Mutating a minibinder against a prephenate dehydrogenase

The target was a prephenate dehydrogenase from Lactobacillaceae, possibly a single domain of it: MTTVLISGLGLIGSSIARIIKDGDAAVTILGSDPDDDNADFLLEHQMIDSRVAFTDGAKSADVIILAGPVSVILDQIGELSRLSLKDGVLVTDVGSTKQAIMTAATRLTQKGVAFMGGHPMAGSHLTGSQNGTVNLFKNAKYFLVTGSQTERQLRDFQKLLKSANVDWITTSAQTHDKLVSELSHVPHAVAAAW

The starting binder had 80 residues: MKILAEMAYVLGVHAARAFLGGDEELAAEYLEEIVKIAPSISGEKRRKLLEEYKNAKNSSEFFLALAQTVELAKEDIRAN

The predicted pose of the binder on its target:
């Protein structure tokens, strides 16, 4: 029924796949990742339905989740702008910076492709698809940056993640980047100094 | 004054980290500490702005208040 492409099957991407399947096993999940180990693990555990090339998956998807590093997300937005995608497709990302990604995404919106910025904050310190869990985003903060998505596309995306009980934070790309960038400037142990 | 402004900045970042990690009570405690020192840094009008987090009705409004608090602390550091 609904087909989701998840590109990037590391910790965040694999956790999203698990959450979507936990909420509705009838959702078809296509996985794309250059690392065979990430994809093979998720296939073996039925957390994705098939492994695909990015461009093939993108053409088939109703929702495209760009879950790789920011540099890869930026490259993939460029690739998507050169493809014929399904009418009504929603593209979103999980990148830790929003201004650069939202700026790049104007290439998609100029072609009538909806884009919505995303950034889930909960994270295990572990990496790779074998470390993803449905619990990674349970009650987690999940940033949304309004782009060109419709209200229905937003609601349908949130429904895909319903089993995680996410706490959604809607904000601007600028506000997100200003505050989130400061988190790297203050060590976690600084509270002991005060 | 600069030491207090730097303390407010650090507390604001800790509040943001606590909030984004799911500990809203700890985040509010950090923000209350900032409010307590605000008169020594920037006066009563600034304190009222720093109290806006108390009026947040949801996580989006709370996050906006956190971001504004950290930006105000950065402004205070630059001013001193």
């Amino acid at each position: 029924m609904t087909t989701v492409l998840i590109s990037g099957l590391g910790l965040i991407g694999s956790s999203i796949a698990r959450i979507i399947k936990d909420g509705d096993a009838a959702v078809t999940i296509l996985g794309s990742d250059p690392d065979d180990d990430n994809a093979d693990f998720l296939l073996e555990h039925q957390m994705i339905d098939s492994r695909v090339a990015f461009t093939d998956g993108a053409k088939s998807a109703d929702v495209i989740i760009l879950a790789g590093p920011v540099s890869v997300i930026l490259d993939q937005i460029g690739e998507l702008s050169r493809l014929s995608l399904k009418d009504g497709v929603l593209v979103t990302d999980v990148g830790s910076t929003k201004q650069a990604i939202m700026t790049a995404a104007t290439r998609l919106t100029q072609k009538g492709v909806a884009f919505m910025g995303g950034h889930p904050m909960a994270g295990s310190h572990l990496t790779g698809s074998q470390n993803g869990t449905v619990n990674l985003f349970k009650n987690a903060k999940y940033f949304l940056v309004t782009g060109s998505q419709t209200e229905r596309q937003l609601r349908d995306f949130q429904k895909l993640l319903k089993s995680a009980n996410v706490d959604w934070i809607t904000t601007s790309a600028q506000t997100h980047d200003k505050l989130v960038s400061e988190l790297s400037h203050v060590p976690h142990a600084v509270a002991a100094a005060w | 004054m600069k030491i207090l402004a730097e303390m407010a900045y650090v507390l604001g970042v800790h509040a943001a980290r606590a909030f984004l990690g799911g500990d809203e009570e700890l985040a509010a405690e950090y923000l209350e500490e900032i409010v307590k020192i605000a008169p020594s840094i920037s006066g009563e009008k600034r304190r009222k702005l720093l109290e806006e987090y108390k009026n947040a009705k949801n996580s989006s409004e709370f996050f906006l208040a956190l971001a504004q608090t950290v930006e105000l602390a950065k402004e205070d550091i630059r001013a001193n």

The target site combined a helical stretch (Thr175, Lys178, Leu179, Glu182, Leu183), strands (Lys141, Phe143, Asp167, Ile169) and loops (Met121, Val186, His188). The binder faced it mainly with its first and fourth helices. Every structure and outcome here was computed, and no binding was measured. Each step mutated the best design so far, called the parent sequence.

1. Binder tyrosine 9 to arginine came with leucine 66 to serine. Tyr9 had hydrogen-bonded to target Glu182 and lain against Val186, while Leu66 grazed Leu179. Predicted binding was greatly reduced. No reliable placement emerged, so it was unclear which mutation did the harm.

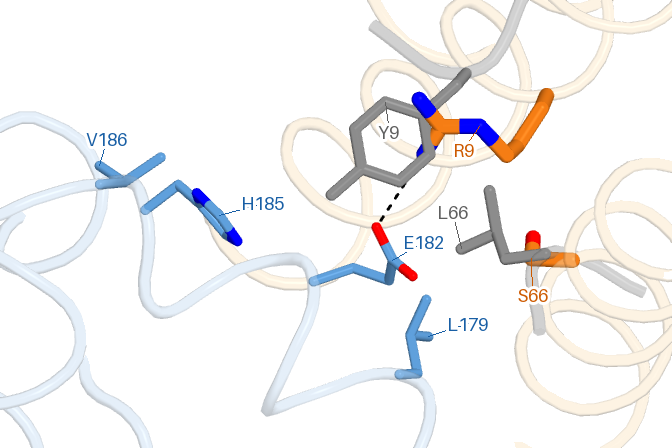
Tyrosine 9 to arginine and leucine 66 to serine near target Leu179, Glu182 and Val186, with old side chains gray, new ones orange and target residues blue. Throughout, dashed lines are the polar contacts of just the one model drawn; a bond that most other predictions lack is treated as absent in the text.

2. Methionine 1 to asparagine and leucine 4 to alanine altered binder residues with no lasting target contact. Predicted binding improved, and this became the parent sequence. The contacts offered no explanation: neither new residue engaged the target, and binder Glu24 lost a salt bridge to target Lys141.

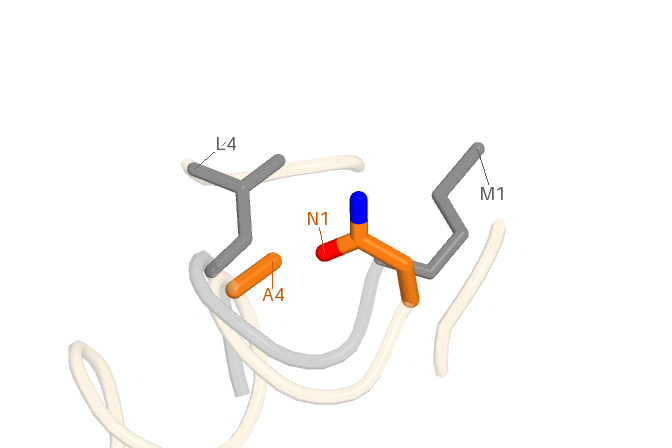
Methionine 1 to asparagine and leucine 4 to alanine, with no target residue near enough to draw.

3. Tyrosine 9 to phenylalanine removed the hydroxyl that bonded to target Glu182, and histidine 14 to arginine replaced a neighbor of target Val186. The modelled interaction got weaker. Phe9 stayed against Glu182 and Val186, and Arg14 bonded to the target's Pro187 backbone. The missing Glu182 hydrogen bond may have outweighed that gain.

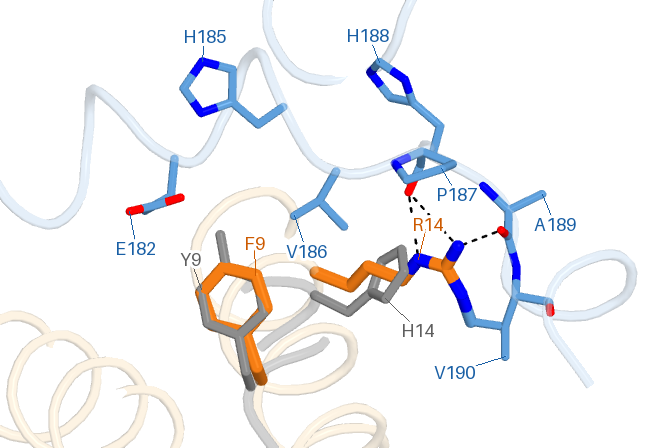
Tyrosine 9 to phenylalanine and histidine 14 to arginine by target Glu182, Val186 and Pro187.

4. Phenylalanine 19 to methionine was paired with lysine 74 to tyrosine. Phe19 had rested on target Lys141 and Ile169, and Lys74 had formed a salt bridge with target Glu182. Predicted binding fell sharply, leaving the complex uncertain. Losing the flat ring, the charge pair or both could have been responsible.

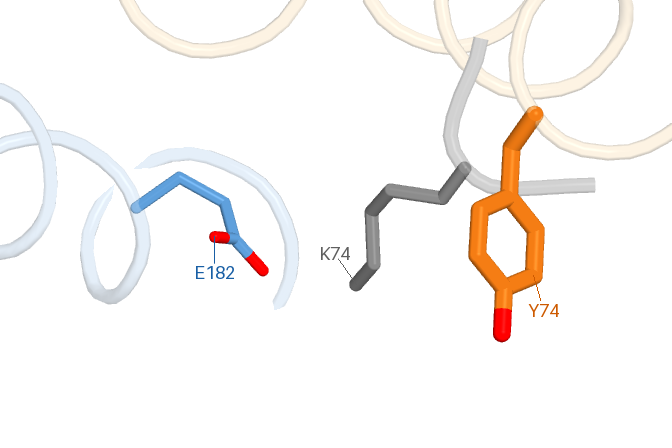
Lysine 74 to tyrosine by target Glu182, with the variant laid onto the earlier pose.

5. Valine 10 to threonine accompanied arginine 17 to leucine. Val10 had touched target Val190, and Arg17 had hydrogen-bonded to the backbone of target Leu183 and Val186. The modelled interaction became much weaker, with no dependable arrangement. Leucine's side chain cannot form such bonds, a plausible cause, although the more polar Thr10 may have contributed.

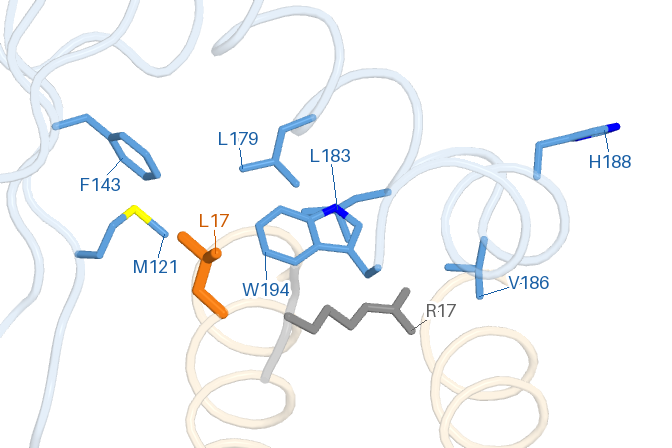
Arginine 17 to leucine near target Leu183, Val186 and His188.

6. The mutations were glutamate 24 to aspartate, glutamate 33 to arginine and phenylalanine 62 to lysine. Glu24 had sat near the like-charged target Asp167, and the others had no persistent target contact. The modelled interaction got stronger, and all three entered the parent sequence. The shorter Asp24 paired with target Lys141, while Arg33 and Lys62 stayed out of contact. The binder also became less negative, perhaps suiting the site's acidic residues, but no single cause was isolated.

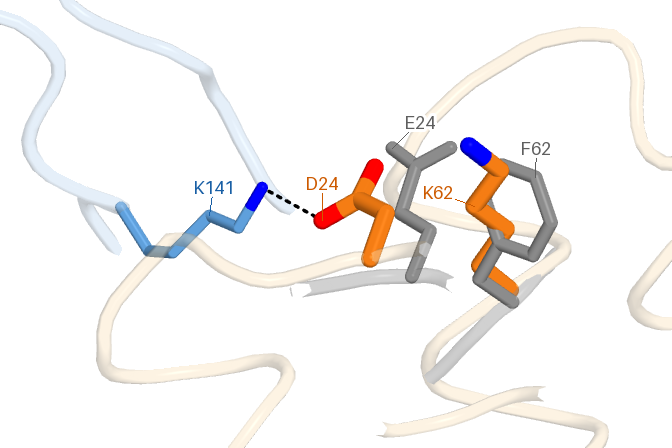
Glutamate 24 to aspartate and phenylalanine 62 to lysine, with target Lys141.

7. Tyrosine 9 to phenylalanine, at the contact with target Glu182, returned alongside valine 10 to phenylalanine, at a residue skimming target Val186. Predicted binding was reduced. Both rings lay against Val186, but the hydrogen bond to Glu182 vanished, as did binder Lys74's packing there. The resemblance to step 3 suggested that the tyrosine hydroxyl mattered.

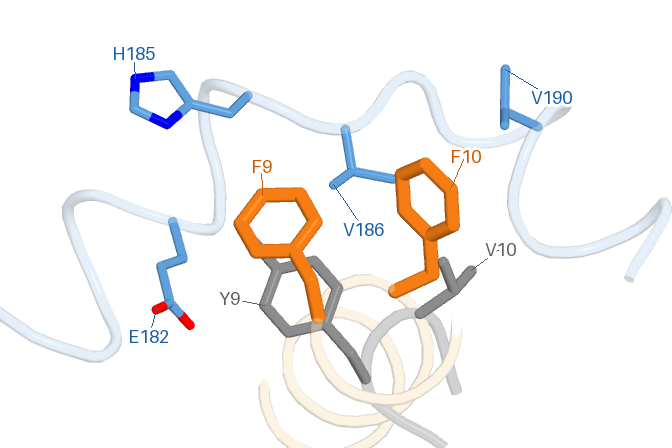
Tyrosine 9 and valine 10, each to phenylalanine, near target Glu182 and Val186.

8. Tyrosine 9 to glutamine and phenylalanine 19 to serine replaced the rings lying on target Glu182 and Val186, and on Lys141 and Ile169, respectively. The result was a weaker modelled interaction. Gln9 bonded instead to the target's Lys178 backbone, Ser19 held no contact, and binder Ala16 left target Leu179. The smaller, polar side chains probably supported the first helix less well.

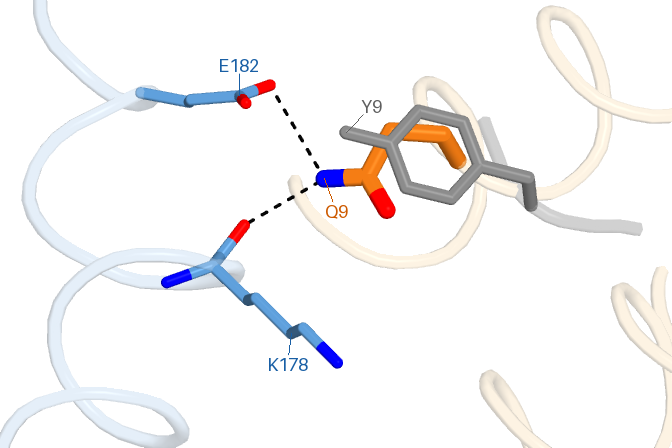
Tyrosine 9 to glutamine by target Lys178 and Glu182, with the old binder laid onto the new pose.

9. Leucine 20 to phenylalanine came with glutamate 71 to tyrosine. Leu20 had nestled among target Met121, Lys141 and Phe143, while Glu71 only brushed Lys178. Predicted binding declined. Phe20 traded Lys141 for target Leu183, and Tyr71 leaned on Lys178. Leucine's shape may have fitted better, or losing the acid near Lys178 may have hurt.

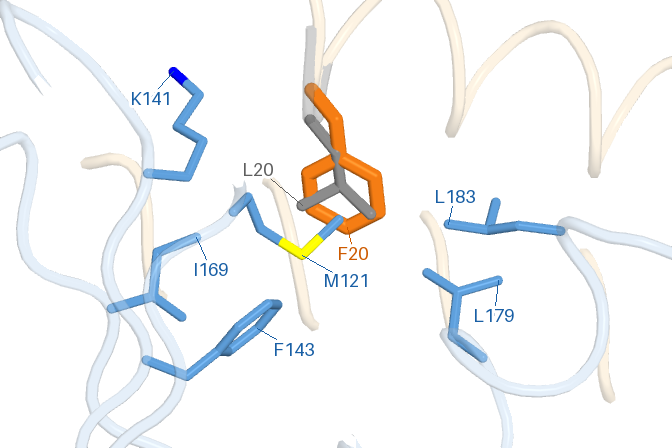
Leucine 20 to phenylalanine among target Met121, Lys141, Phe143 and Leu183.

10. Aspartate 24 to glutamate lengthened the partner of target Lys141, and isoleucine 37 to valine trimmed a binder residue outside the interface. Predicted binding was essentially unchanged, and the parent sequence stood. Glu24 kept the salt bridge despite nearing target Asp167, which cast doubt on Asp24 alone explaining step 6.

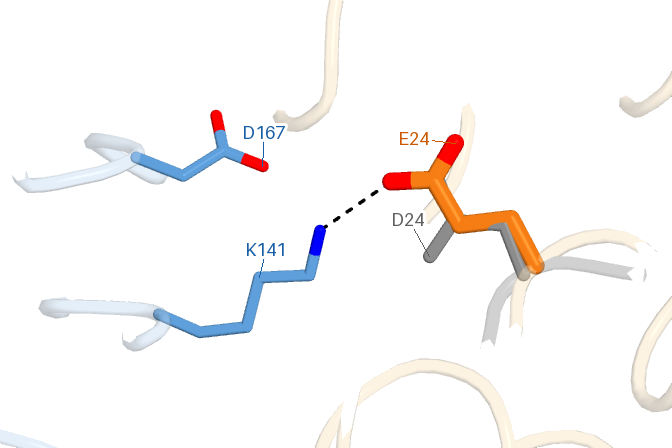
Aspartate 24 to glutamate beside target Lys141 and Asp167.

11. Leucine 20 to glutamate, glutamate 71 to aspartate and lysine 74 to tryptophan were combined. The old residues had met the target's Met121–Phe143 patch, the edge of Lys178 and Glu182, respectively. The modelled interaction weakened greatly. Glu20 retained only Met121, Asp71 paired with Lys178, and Trp74 covered Glu182 and Leu183 without a salt bridge. Placing charge on a greasy patch while removing it beside Glu182 was probably costly.

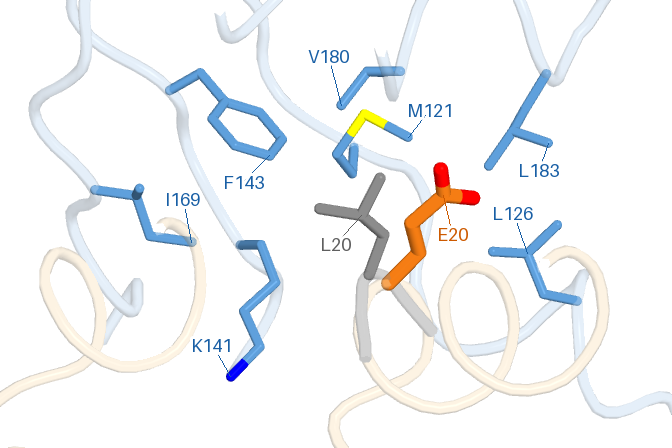
Leucine 20 to glutamate near target Met121, Lys141 and Phe143.

12. Tyrosine 9 to lysine and alanine 67 to tyrosine joined leucine 20 to glutamate. The old residues had touched target Glu182 and Val186, Leu179, and the Met121–Phe143 patch, respectively. Predicted binding dropped steeply, and the binder could not be placed with confidence. Glu20 was again suspect, though either companion could have added to the loss.

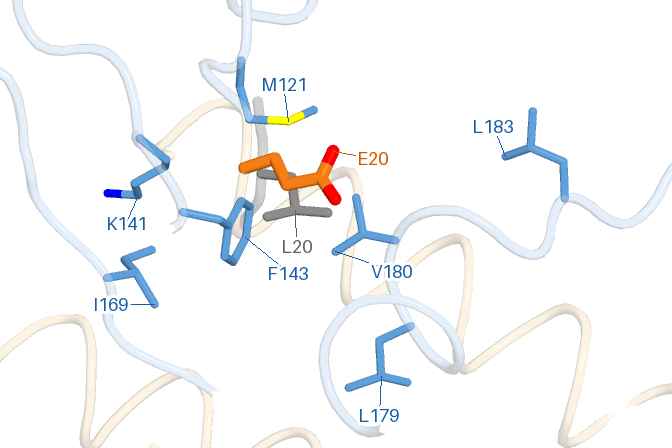
Leucine 20 to glutamate with target Met121, Phe143 and Leu183.

13. Phenylalanine 63 to tyrosine was tried with alanine 67 to aspartate. Phe63 had sat among target Phe143, Ile169, Thr171, Thr175, His176 and Leu179, and Ala67 against Leu179. The modelled interaction held about level, so neither was kept. Tyr63 preserved the packing and bonded to the Thr175 and His176 backbone, while Asp67 paired with target Lys178. The cost of stripping water from these polar groups may have cancelled the new bonds.

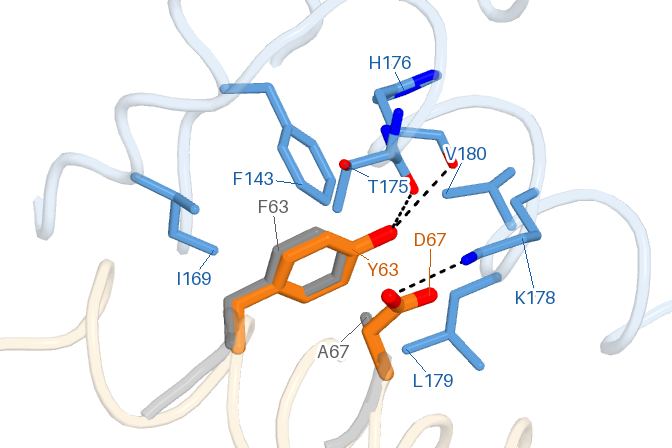
Phenylalanine 63 to tyrosine and alanine 67 to aspartate by target Thr175, His176, Lys178 and Leu179.

14. The mutations were arginine 17 to glutamine, serine 59 to phenylalanine and phenylalanine 63 to isoleucine. Arg17 had gripped the target's backbone at Leu183 and Val186, Ser59 had bonded to target Asp167, and Phe63 had occupied the pocket by Ile169. Predicted binding was far lower, with no trustworthy complex. Disturbing these anchors together obscured their separate roles.

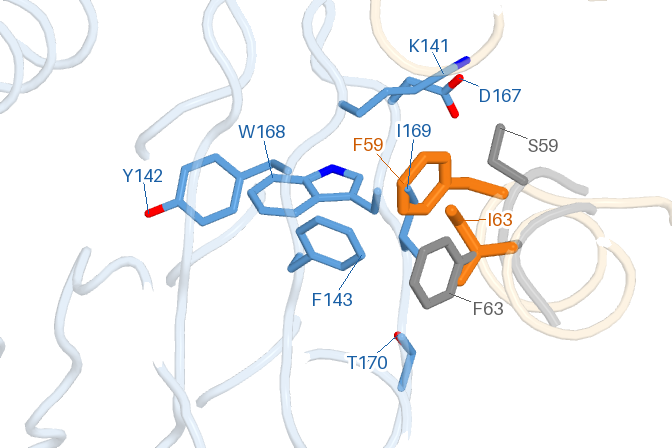
Phenylalanine 63 to isoleucine and serine 59 to phenylalanine near target Phe143, Asp167 and Ile169, with the variant laid onto the earlier pose.

15. Histidine 14 to phenylalanine, leucine 20 to threonine and glycine 22 to tyrosine came together. His14 had grazed target Val186 and Pro187, Leu20 had covered the Met121–Phe143 patch, and Gly22 had brushed target Lys141. The modelled interaction weakened. Phe14 reached target Val186 and Ala191, and Tyr22 reached Ala140 and Lys141, but Thr20 kept only Met121. Peripheral gains apparently could not replace leucine's packing.

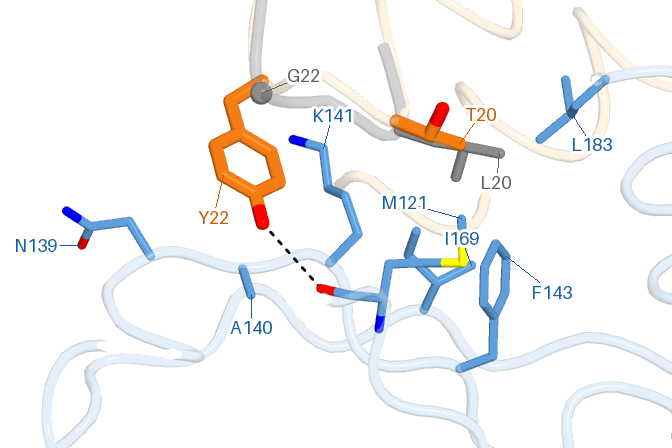
Leucine 20 to threonine and glycine 22 to tyrosine near target Met121, Ala140, Lys141 and Phe143.

16. Histidine 14 to asparagine, at the fringe of target Val186 and Pro187, accompanied tyrosine 53 to phenylalanine, away from the interface. Predicted binding hardly moved, and the parent sequence stayed. Asn14 touched target Ala191, and binder Asp24 lost its salt bridge to Lys141, suggesting that this pairing was dispensable.

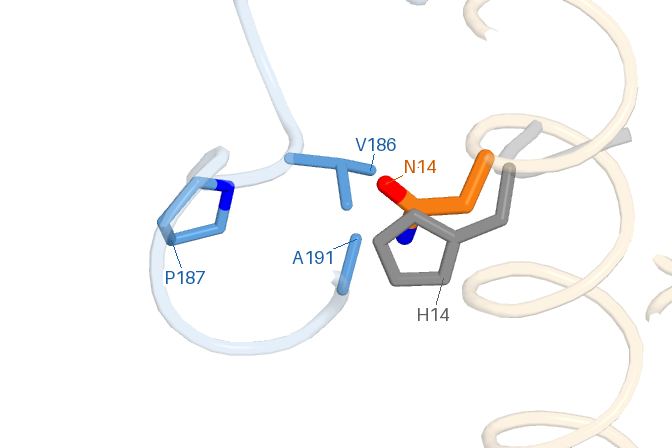
Histidine 14 to asparagine by target Val186, Pro187 and Ala191.

The best design came from step 6. It carried Asn1, Ala4, Asp24, Arg33 and Lys62, and had a confidently modelled interface and better predicted binding than the start: NKIAAEMAYVLGVHAARAFLGGDDELAAEYLERIVKIAPSISGEKRRKLLEEYKNAKNSSEKFLALAQTVELAKEDIRAN

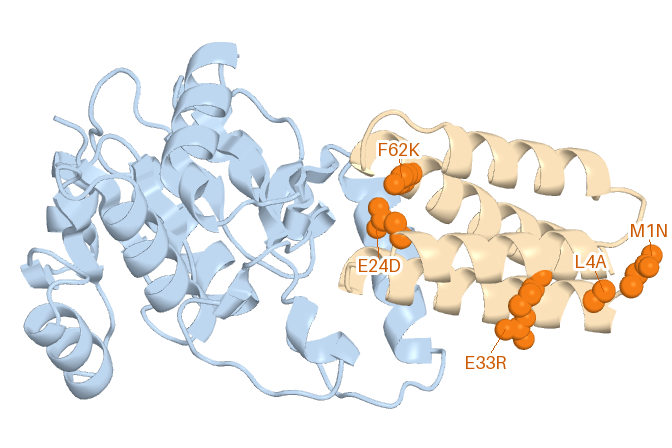
The final complex, with the target pale blue, the binder pale orange and side chains differing from the start as orange spheres.

The predictions favored keeping the original interface core, although mutations always came in groups, so individual roles remained inferences. On the binder's first helix, that meant Tyr9 with its hydroxyl toward target Glu182, Arg17 bonding to the backbone of target Leu183 and Val186, Phe19 on target Lys141 and Ile169, and a medium-sized hydrophobic Leu20 against target Met121 and Phe143. On the fourth helix, it meant an aromatic ring at 63 and a positive Lys74 beside target Glu182. Binder Val13, Ala16 and Val70 added nonpolar packing and Ser60 a backbone hydrogen bond, but these were never varied.

Binder position 24 accepted either acid, position 14 asparagine and position 67 aspartate alongside Tyr63. The predictions argued against polar or bulkier residues at 20, replacing Tyr9 or Arg17, and aromatics at 74. Extra contacts alone did not improve predicted binding, and the gains came from changes largely outside the interface.